The target is Fibronectin binding protein A, from Bacillota.

Target sequence: MILVGKNNKQNDYLTNKLARNQELWFHVKDLPGSHVVIQSTEPDETSIQEAAMIAAYYSKARLSGSVPVDATLVKNVKKPNGSKPGYVIYDNQTTYFTTPDEDTVLKLREA

Starting minibinder sequence: QSPRRQRLLRKRRIFRRRVRYLRMARTASPAEYRRILRILRRLQRQNRAIEAEEAADEDGEDAAEEEESQPYSFEIIPRQ

Structure prediction before any mutation:
Amino acid sequence: MILVGKNNKQNDYLTNKLARNQELWFHVKDLPGSHVVIQSTEPDETSIQEAAMIAAYYSKARLSGSVPVDATLVKNVKKPNGSKPGYVIYDNQTTYFTTPDEDTVLKLREA
Amino acid sequence: QSPRRQRLLRKRRIFRRRVRYLRMARTASPAEYRRILRILRRLQRQNRAIEAEEAADEDGEDAAEEEESQPYSFEIIPRQ
Repeated sequence: MILVGKNNKQNDYLTNKLARNQELWFHVKDLPGSHVVIQSTEPDETSIQEAAMIAAYYSKARLSGSVPVDATLVKNVKKPNGSKPGYVIYDNQTTYFTTPDEDTVLKLREA
Repeated sequence: QSPRRQRLLRKRRIFRRRVRYLRMARTASPAEYRRILRILRRLQRQNRAIEAEEAADEDGEDAAEEEESQPYSFEIIPRQ
């Protein structure tokens, strides 16, 4: 299962309340975008590529052709004290380059 | 008892059920996992129907503002 936050409160809840430390977290690099989590501790490469593409699709880079998306474990994602909902800092990321594809996103939502 | 408030209450109930089933899915047997995915897919369709009602409402700007502030509708992509 791939979980996607659609606003700041959803991102905050997903990342800081629902997700588990060993689950993989995705976010577009250096731009506003959704938080994306794979609810599995052993995601296959297909799931990783899909989550990265989904994070790029639900971001300010949606129309770009090669979007850098950062992935890290939830345990490496921190909410600074007093920060607004959905704001986090993270480290130890791997960066994936992906092209958003609306038709693929719609097919995955219906599968 | 405004329509807007009633839609928010329905979304909150759906959200709480979605979270409960997501937590259950982590430890579910394969058969239970498939059942949970069907339930989550149904709950997601119900939430999207409420969102379509909000978009069709002539007071849609107020509904959009409230929707942005609520944690009720994050997307689930049932990938296995």

Every structure and binding outcome here comes from computational prediction, and none is measured.

Round 1 makes Y33Q+L40V in the binder's second helix, where both original residues rest against the target's M1. Binding with Y33Q+L40V is predicted to worsen, and the model can no longer place the binder reliably. Both mutations remove hydrophobic surface around the methionine, a plausible cause, though their effects cannot be separated. The starting design remains the parent sequence.

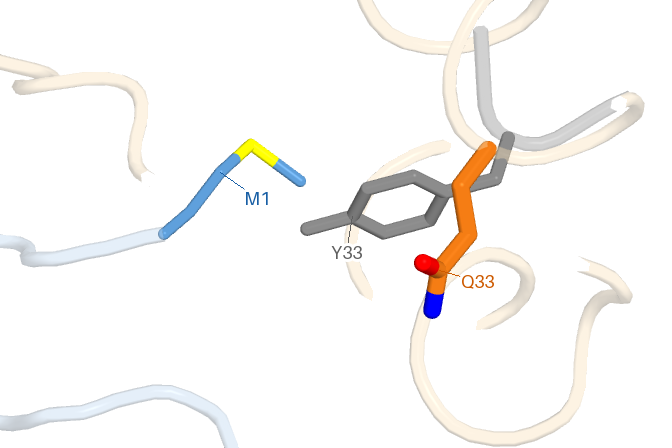
Y33Q beside the target's M1, with the old side chain gray, the new one orange and target residues blue. Throughout, dashed lines are the polar contacts of just the one model drawn; some don't hold up in repeat predictions, and the text doesn't count them.

Round 2 tries F15I+A25L in the first helix. F15 lies against the target's Y13, and A25 just grazes its M1 and Q39. F15I+A25L weakens predicted binding to the target and is dropped. With no dependable pose, the cause is uncertain: isoleucine gives up an aromatic pairing, while leucine may crowd a space suited to alanine.

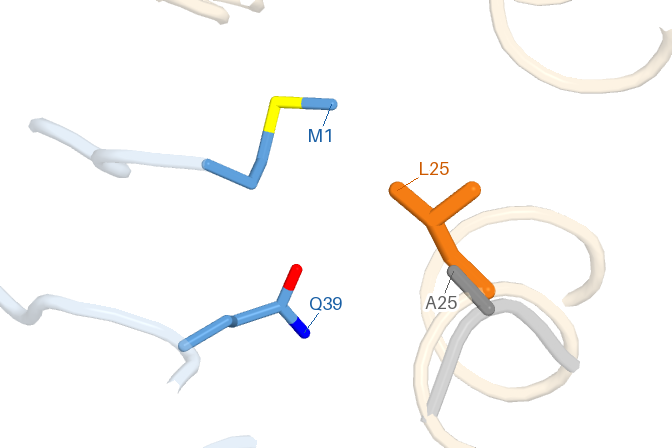
A25L near the target's M1 and Q39.

Round 3 tests L22I+F74V. L22 contacts the target's M1 and L3 and hydrogen-bonds to Q39 through its backbone. F74, in a loop, lies against the target's Q10 and L18, with a backbone hydrogen bond to Q10. The binder with L22I+F74V is a predicted hit comparable to the parent sequence, which stays. I22 keeps the leucine's contacts and adds the target's L18, while V74 only brushes L3, V4 and Q10. The isoleucine may make up for the lost ring at L18.

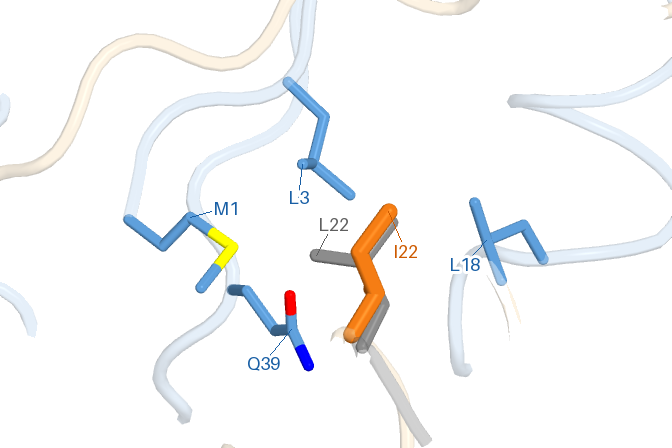
L22I among the target's M1, L3, L18 and Q39.

Round 4 introduces R23E+E67L. The binder's R23 leans on the target's L18 and sits near the similarly charged R20, while E67 has no lasting contact. Under R23E+E67L, predicted binding to the target is essentially unaffected, and neither mutation is kept. The binder's new E23 forms a salt bridge with the target's R20 but gives up L18, and L67 only skims N7. The better charge match may simply offset the lost packing.

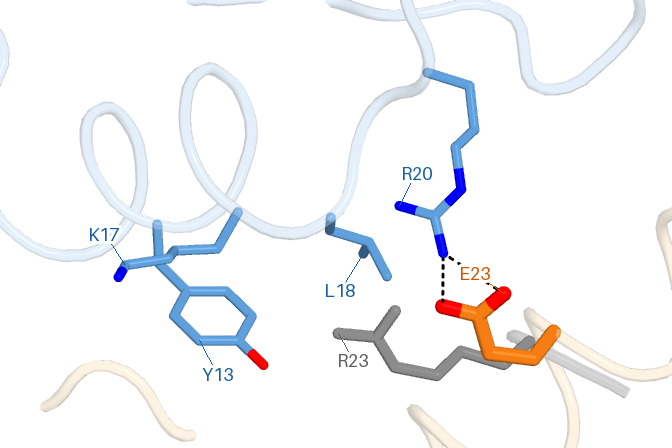
R23E with the target's Y13, K17, L18 and R20.

Round 5 makes P71E in the third helix, where the proline lightly touches the target's K9. Binding with P71E is predicted to hold, so the parent sequence stands. E71 settles against K9 and the binder's Q70 gains a backbone hydrogen bond to the target's Q10, but R23 leaves the target's L18. Glutamate beside lysine looks attractive, yet no salt bridge appears, which may explain the flat result.

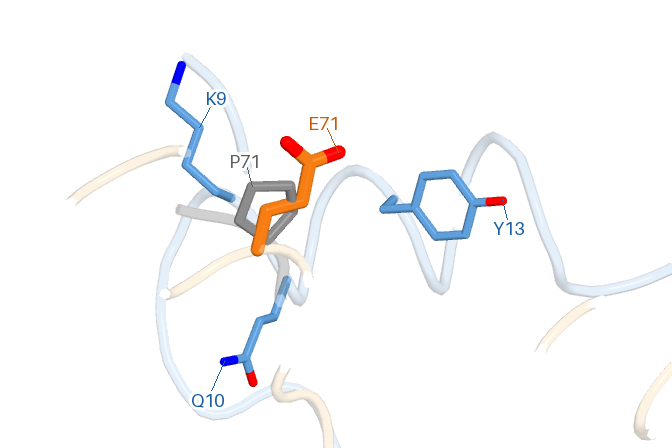
P71E beside the target's K9, Q10 and Y13.

Round 6 combines A25F+S69T. A25 is at the edge of the target's M1 and Q39, and S69 at the edge of K9. A25F+S69T is predicted to weaken binding to the target and is discarded. The complex again has no trustworthy arrangement. As in round 2, position 25 has grown, which suggests limited room there, although the threonine could also contribute.

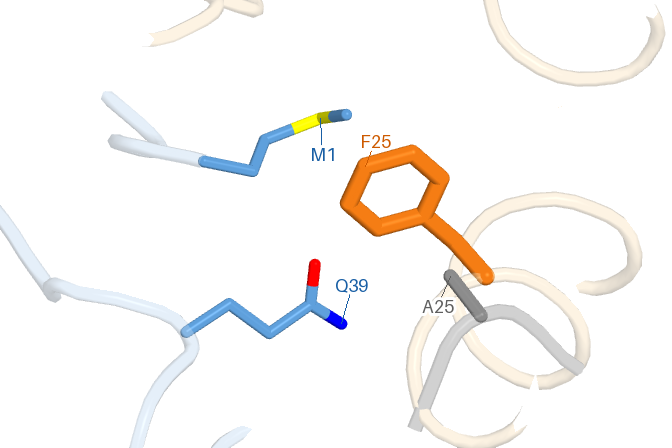
A25F near the target's M1 and Q39.

Round 7 tests S73G in the loop leading into the binder's strand, where the serine grazes the target's K6 and Q10. The binder with S73G is a far stronger predicted hit and becomes the parent sequence. G73 makes a backbone hydrogen bond to K6, while the binder's R23 comes off the target's L18. Glycine can adopt backbone angles that other residues find costly, so it probably eases the turn into the strand that pairs with the target's I2 and V4.

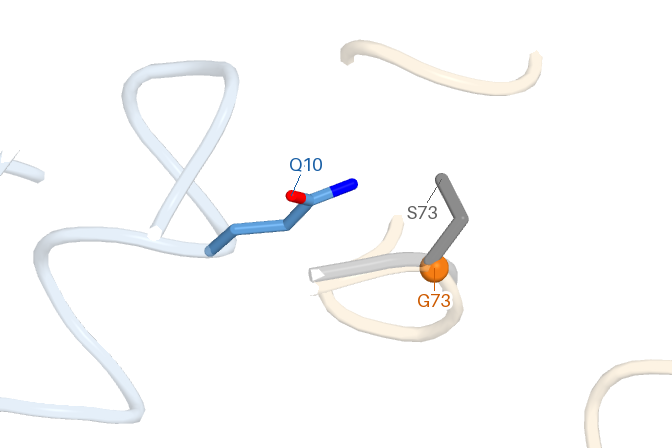
S73G next to the target's Q10.

Round 8 makes E53A at a second-helix position that does not engage the target. Under E53A, predicted binding to the target is about the same, and the mutation is left behind. The alanine makes no consistent contact either, as expected for a position outside the interface.

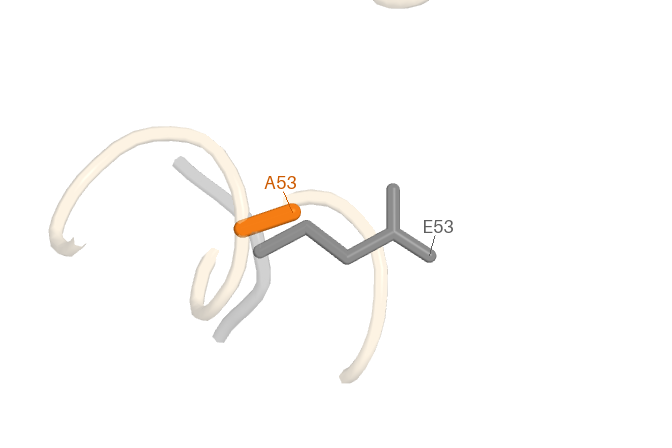
E53A, with no target residue near enough to be drawn.

Round 9 tries E51H+G73D. E51 has a glancing contact with the target's K6, to which G73 hydrogen-bonds through its backbone. Binding with E51H+G73D is predicted to worsen sharply, and the parent sequence is retained. H51 is out of contact, and D73 bonds through its backbone to the target's Q10 instead. The binder's F74 shifts from the target's L14 onto Y13 and L18. Losing glycine's freedom probably reshapes the loop, though the loss of an acid near K6 may also matter.

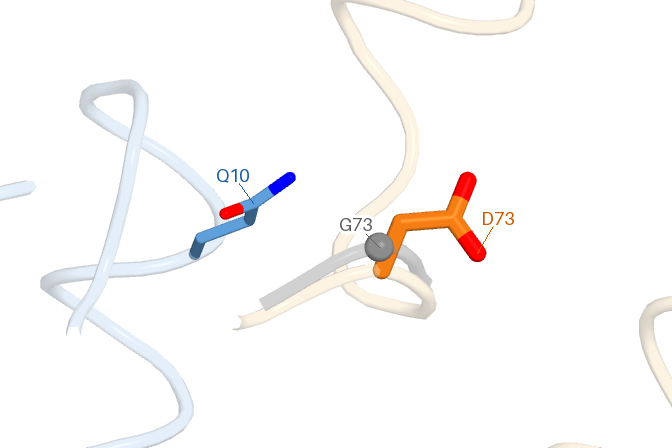
G73D next to the target's Q10.

Round 10 introduces L22V+N47H. L22 now rests on the target's M1, L3 and Q39 and keeps its backbone bond to Q39, while N47 makes no regular contact. L22V+N47H strengthens predicted binding to the target, and both mutations join the parent sequence. V22 contacts M1, L3 and L18 with the backbone bond intact, and H47 stays clear of the target. The binder's R23 and F74 also reach the target's L18, and R26 hydrogen-bonds to Q39. The smaller valine may let the helix settle better, but it is not tested alone. The binder's L37 leaves M1 and G73 loses its bond to K6, so that bond is unlikely to be glycine's whole contribution.

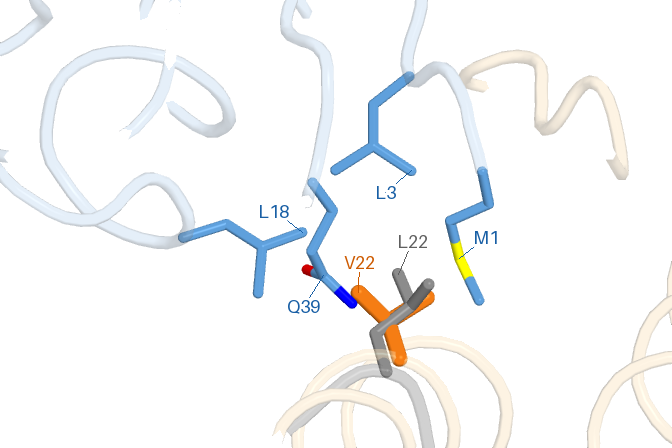
L22V among the target's M1, L3, L18 and Q39.

Round 11 makes E58P+Q70L. E58 sits in a loop away from the interface, and Q70 brushes the target's N7, K9 and Q10. The binder with E58P+Q70L is a comparable predicted hit, and the parent sequence is unchanged. P58 remains out of contact, L70 brushes the same residues, and the binder's L37 regains the target's M1. This polar stretch of the target seems to offer leucine little to bury against.

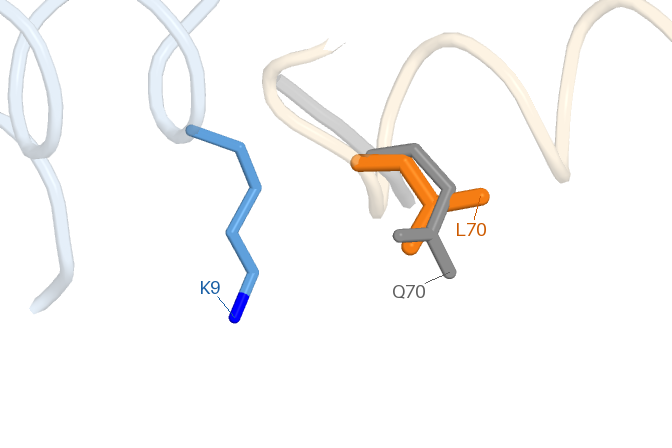
Q70L beside the target's K9.

Round 12 pairs A25L+G73H. A25 borders the target's M1 and Q39, and G73 borders K6 and Q10. Under A25L+G73H, predicted binding to the target is far worse, and the pair is rejected. The model finds no convincing placement for the binder. Both mutations add bulk where earlier rounds suggest it is unwelcome, and either could be responsible.

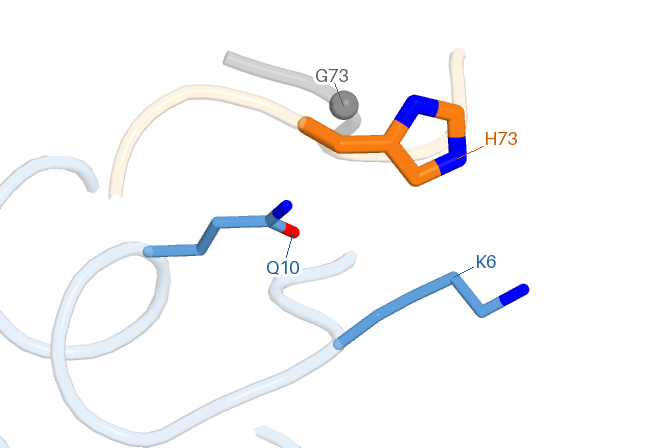
G73H near the target's K6 and Q10.

Round 13 tests P71A+P78F. P71 now lies against the target's Y13, while P78, just past the binder's strand, skims M1, L108, R109 and A111. Binding with P71A+P78F is predicted to improve, and this becomes the parent sequence. A71 and the binder's E67 contact the target's K9, and F78 and L37 rest on its M1. The binder's V22 releases M1 and L3, and R23 trades packing against the target's L18 for a hydrogen bond to the K17 backbone. The phenylalanine may cover the methionine better, and alanine may suit the helix, but the credit cannot be divided.

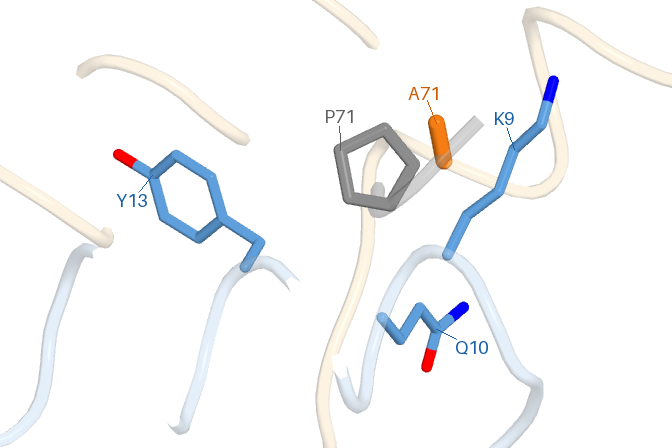
P71A beside the target's K9, Q10 and Y13.

Round 14 makes V22N+R48Y. V22 contacts the target's L18 and bonds to Q39 through its backbone. R48 forms a salt bridge with the target's E110 and a hydrogen bond to the backbone of R109, despite their matching charges. V22N+R48Y greatly weakens predicted binding to the target and is not kept. N22 adds a hydrogen bond to Q39 but loses L18, and Y48 only grazes R109. The binder's E75 swaps packing against the target's K6 for a salt bridge and leans on R109. These polar gains apparently cannot replace a hydrophobic contact and the arginine's bonds.

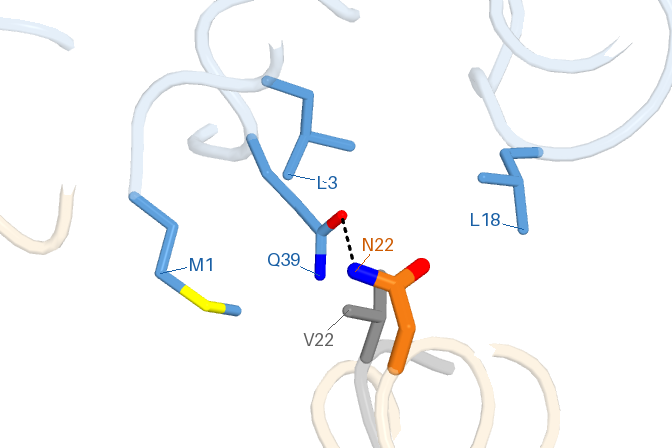
V22N among the target's M1, L3, L18 and Q39.

Round 15 tries Q70N+G73N. Q70 now makes backbone hydrogen bonds to the target's N7 and Q10, plus a side-chain bond to N7, while G73 lightly touches Q10. The binder with Q70N+G73N is a far weaker predicted hit, so the parent sequence stays. N70 keeps only the backbone bonds, and N73 and F74 gain backbone bonds to Q10. The binder's F74 leaves the target's L18, L37 leaves M1 and R23 loses K17, although V22 regains M1 and R23 regains L18. A loop rearranged without glycine is a likely cause, with the shorter amide at 70 possibly adding to it.

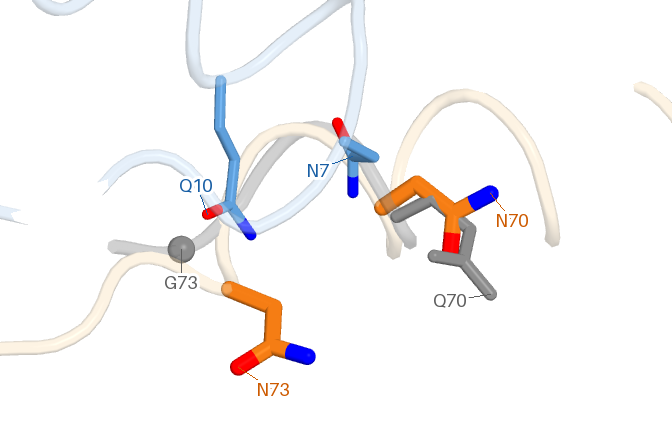
Q70N+G73N beside the target's N7 and Q10.

Round 16 tests G73N+R79F. G73 skims the target's Q10, and R79 lies along S47 and E50, hydrogen-bonding to the serine and forming a salt bridge with the glutamate. Under G73N+R79F, predicted binding to the target is far worse, and both mutations are dropped. N73 again bonds to Q10 through its backbone, and the binder's F74 again leaves the target's L18. F79 contacts the target's M1, I2, I38 and S47 but cannot make the arginine's polar bonds. That loss may hurt, but G73N also accompanies the previous large drop, so the cost of R79F is unknown.

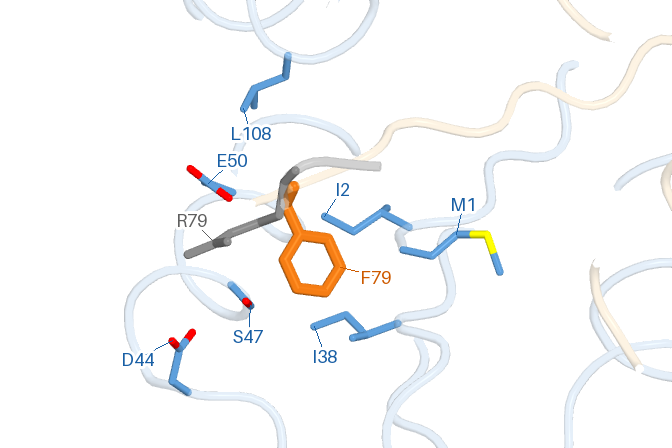
R79F with the target's M1, I2, I38, D44, S47, E50 and L108.

Round 17 makes R48K+A71E. R48 bonds to the target's R109 backbone and E110, and A71 rests against K9. Binding with R48K+A71E is predicted to worsen, leaving the parent sequence in place. K48 loses both bonds yet stays near the positive R109. E71 keeps the K9 contact, and the binder's F74 gains the target's Q10. Lysine lacks arginine's broad hydrogen-bonding head, a likely cause. Glutamate at 71 was neutral against proline in round 5, but it could still be poorer than alanine.

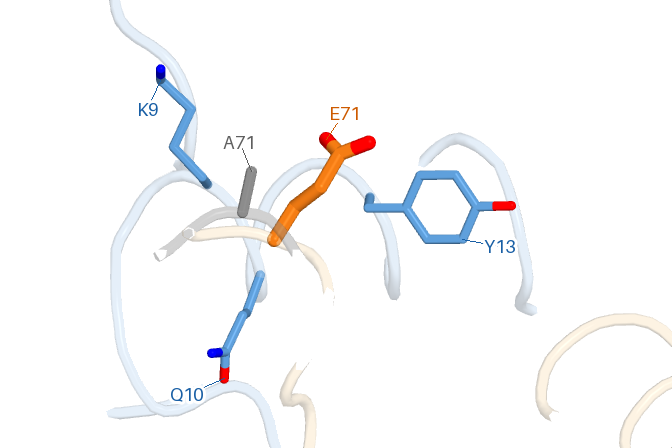
A71E beside the target's K9, Q10 and Y13.

The best design is the one from round 13, carrying L22V+N47H+P71A+S73G+P78F. Its modelled interface is confident, and it is predicted to bind far better than the starting design.

Final sequence: QSPRRQRLLRKRRIFRRRVRYVRMARTASPAEYRRILRILRRLQRQHRAIEAEEAADEDGEDAAEEEESQAYGFEIIFRQ

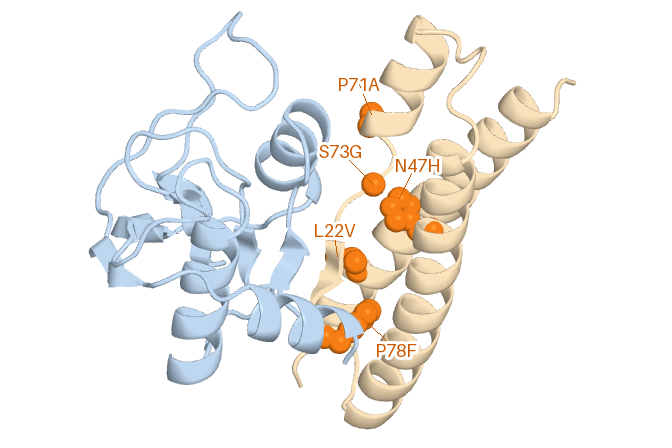
The final complex, with the target pale blue, the binder pale orange and the side chains that differ from the start as orange spheres.

The predictions favor a binder that pairs a short strand with the target's N-terminal strand. The binder's E75 and I77 make backbone hydrogen bonds to the target's V4 and I2. E75 also forms a salt bridge with R109, I76 covers M1 and L3, and I77 fits against I2, I54, L108 and R109. These strand positions are never mutated, so their importance is inferred from the structure. The clearest preference is for glycine at 73, just ahead of the strand: it gives a large predicted gain on its own, and every pair that replaces it fares far worse.

The favored design surrounds the target's M1 with hydrophobic L37, L40 and F78, covers its Y13 with F15 and V19, and meets its L18 with V22 and F74. Position 22 tolerates leucine, isoleucine and valine. Around these patches, the binder's R26 engages the target's E23, Q39 and L18 backbone, R48 engages E110 and the R109 backbone, and R79 engages S47 and E50. All three suit arginine's reach and hydrogen bonding. In the third helix, E67 and A71 meet the target's K9, and Q70 bonds to N7 and Q10.

The predictions argue against replacing G73, enlarging A25, making position 22 polar, trimming the hydrophobic cover on the target's M1, or exchanging R48, although these warnings rest on paired mutations. An added hydrogen bond or salt bridge is not enough to raise predicted binding, and seems worth having only when the loop shape and hydrophobic contacts survive.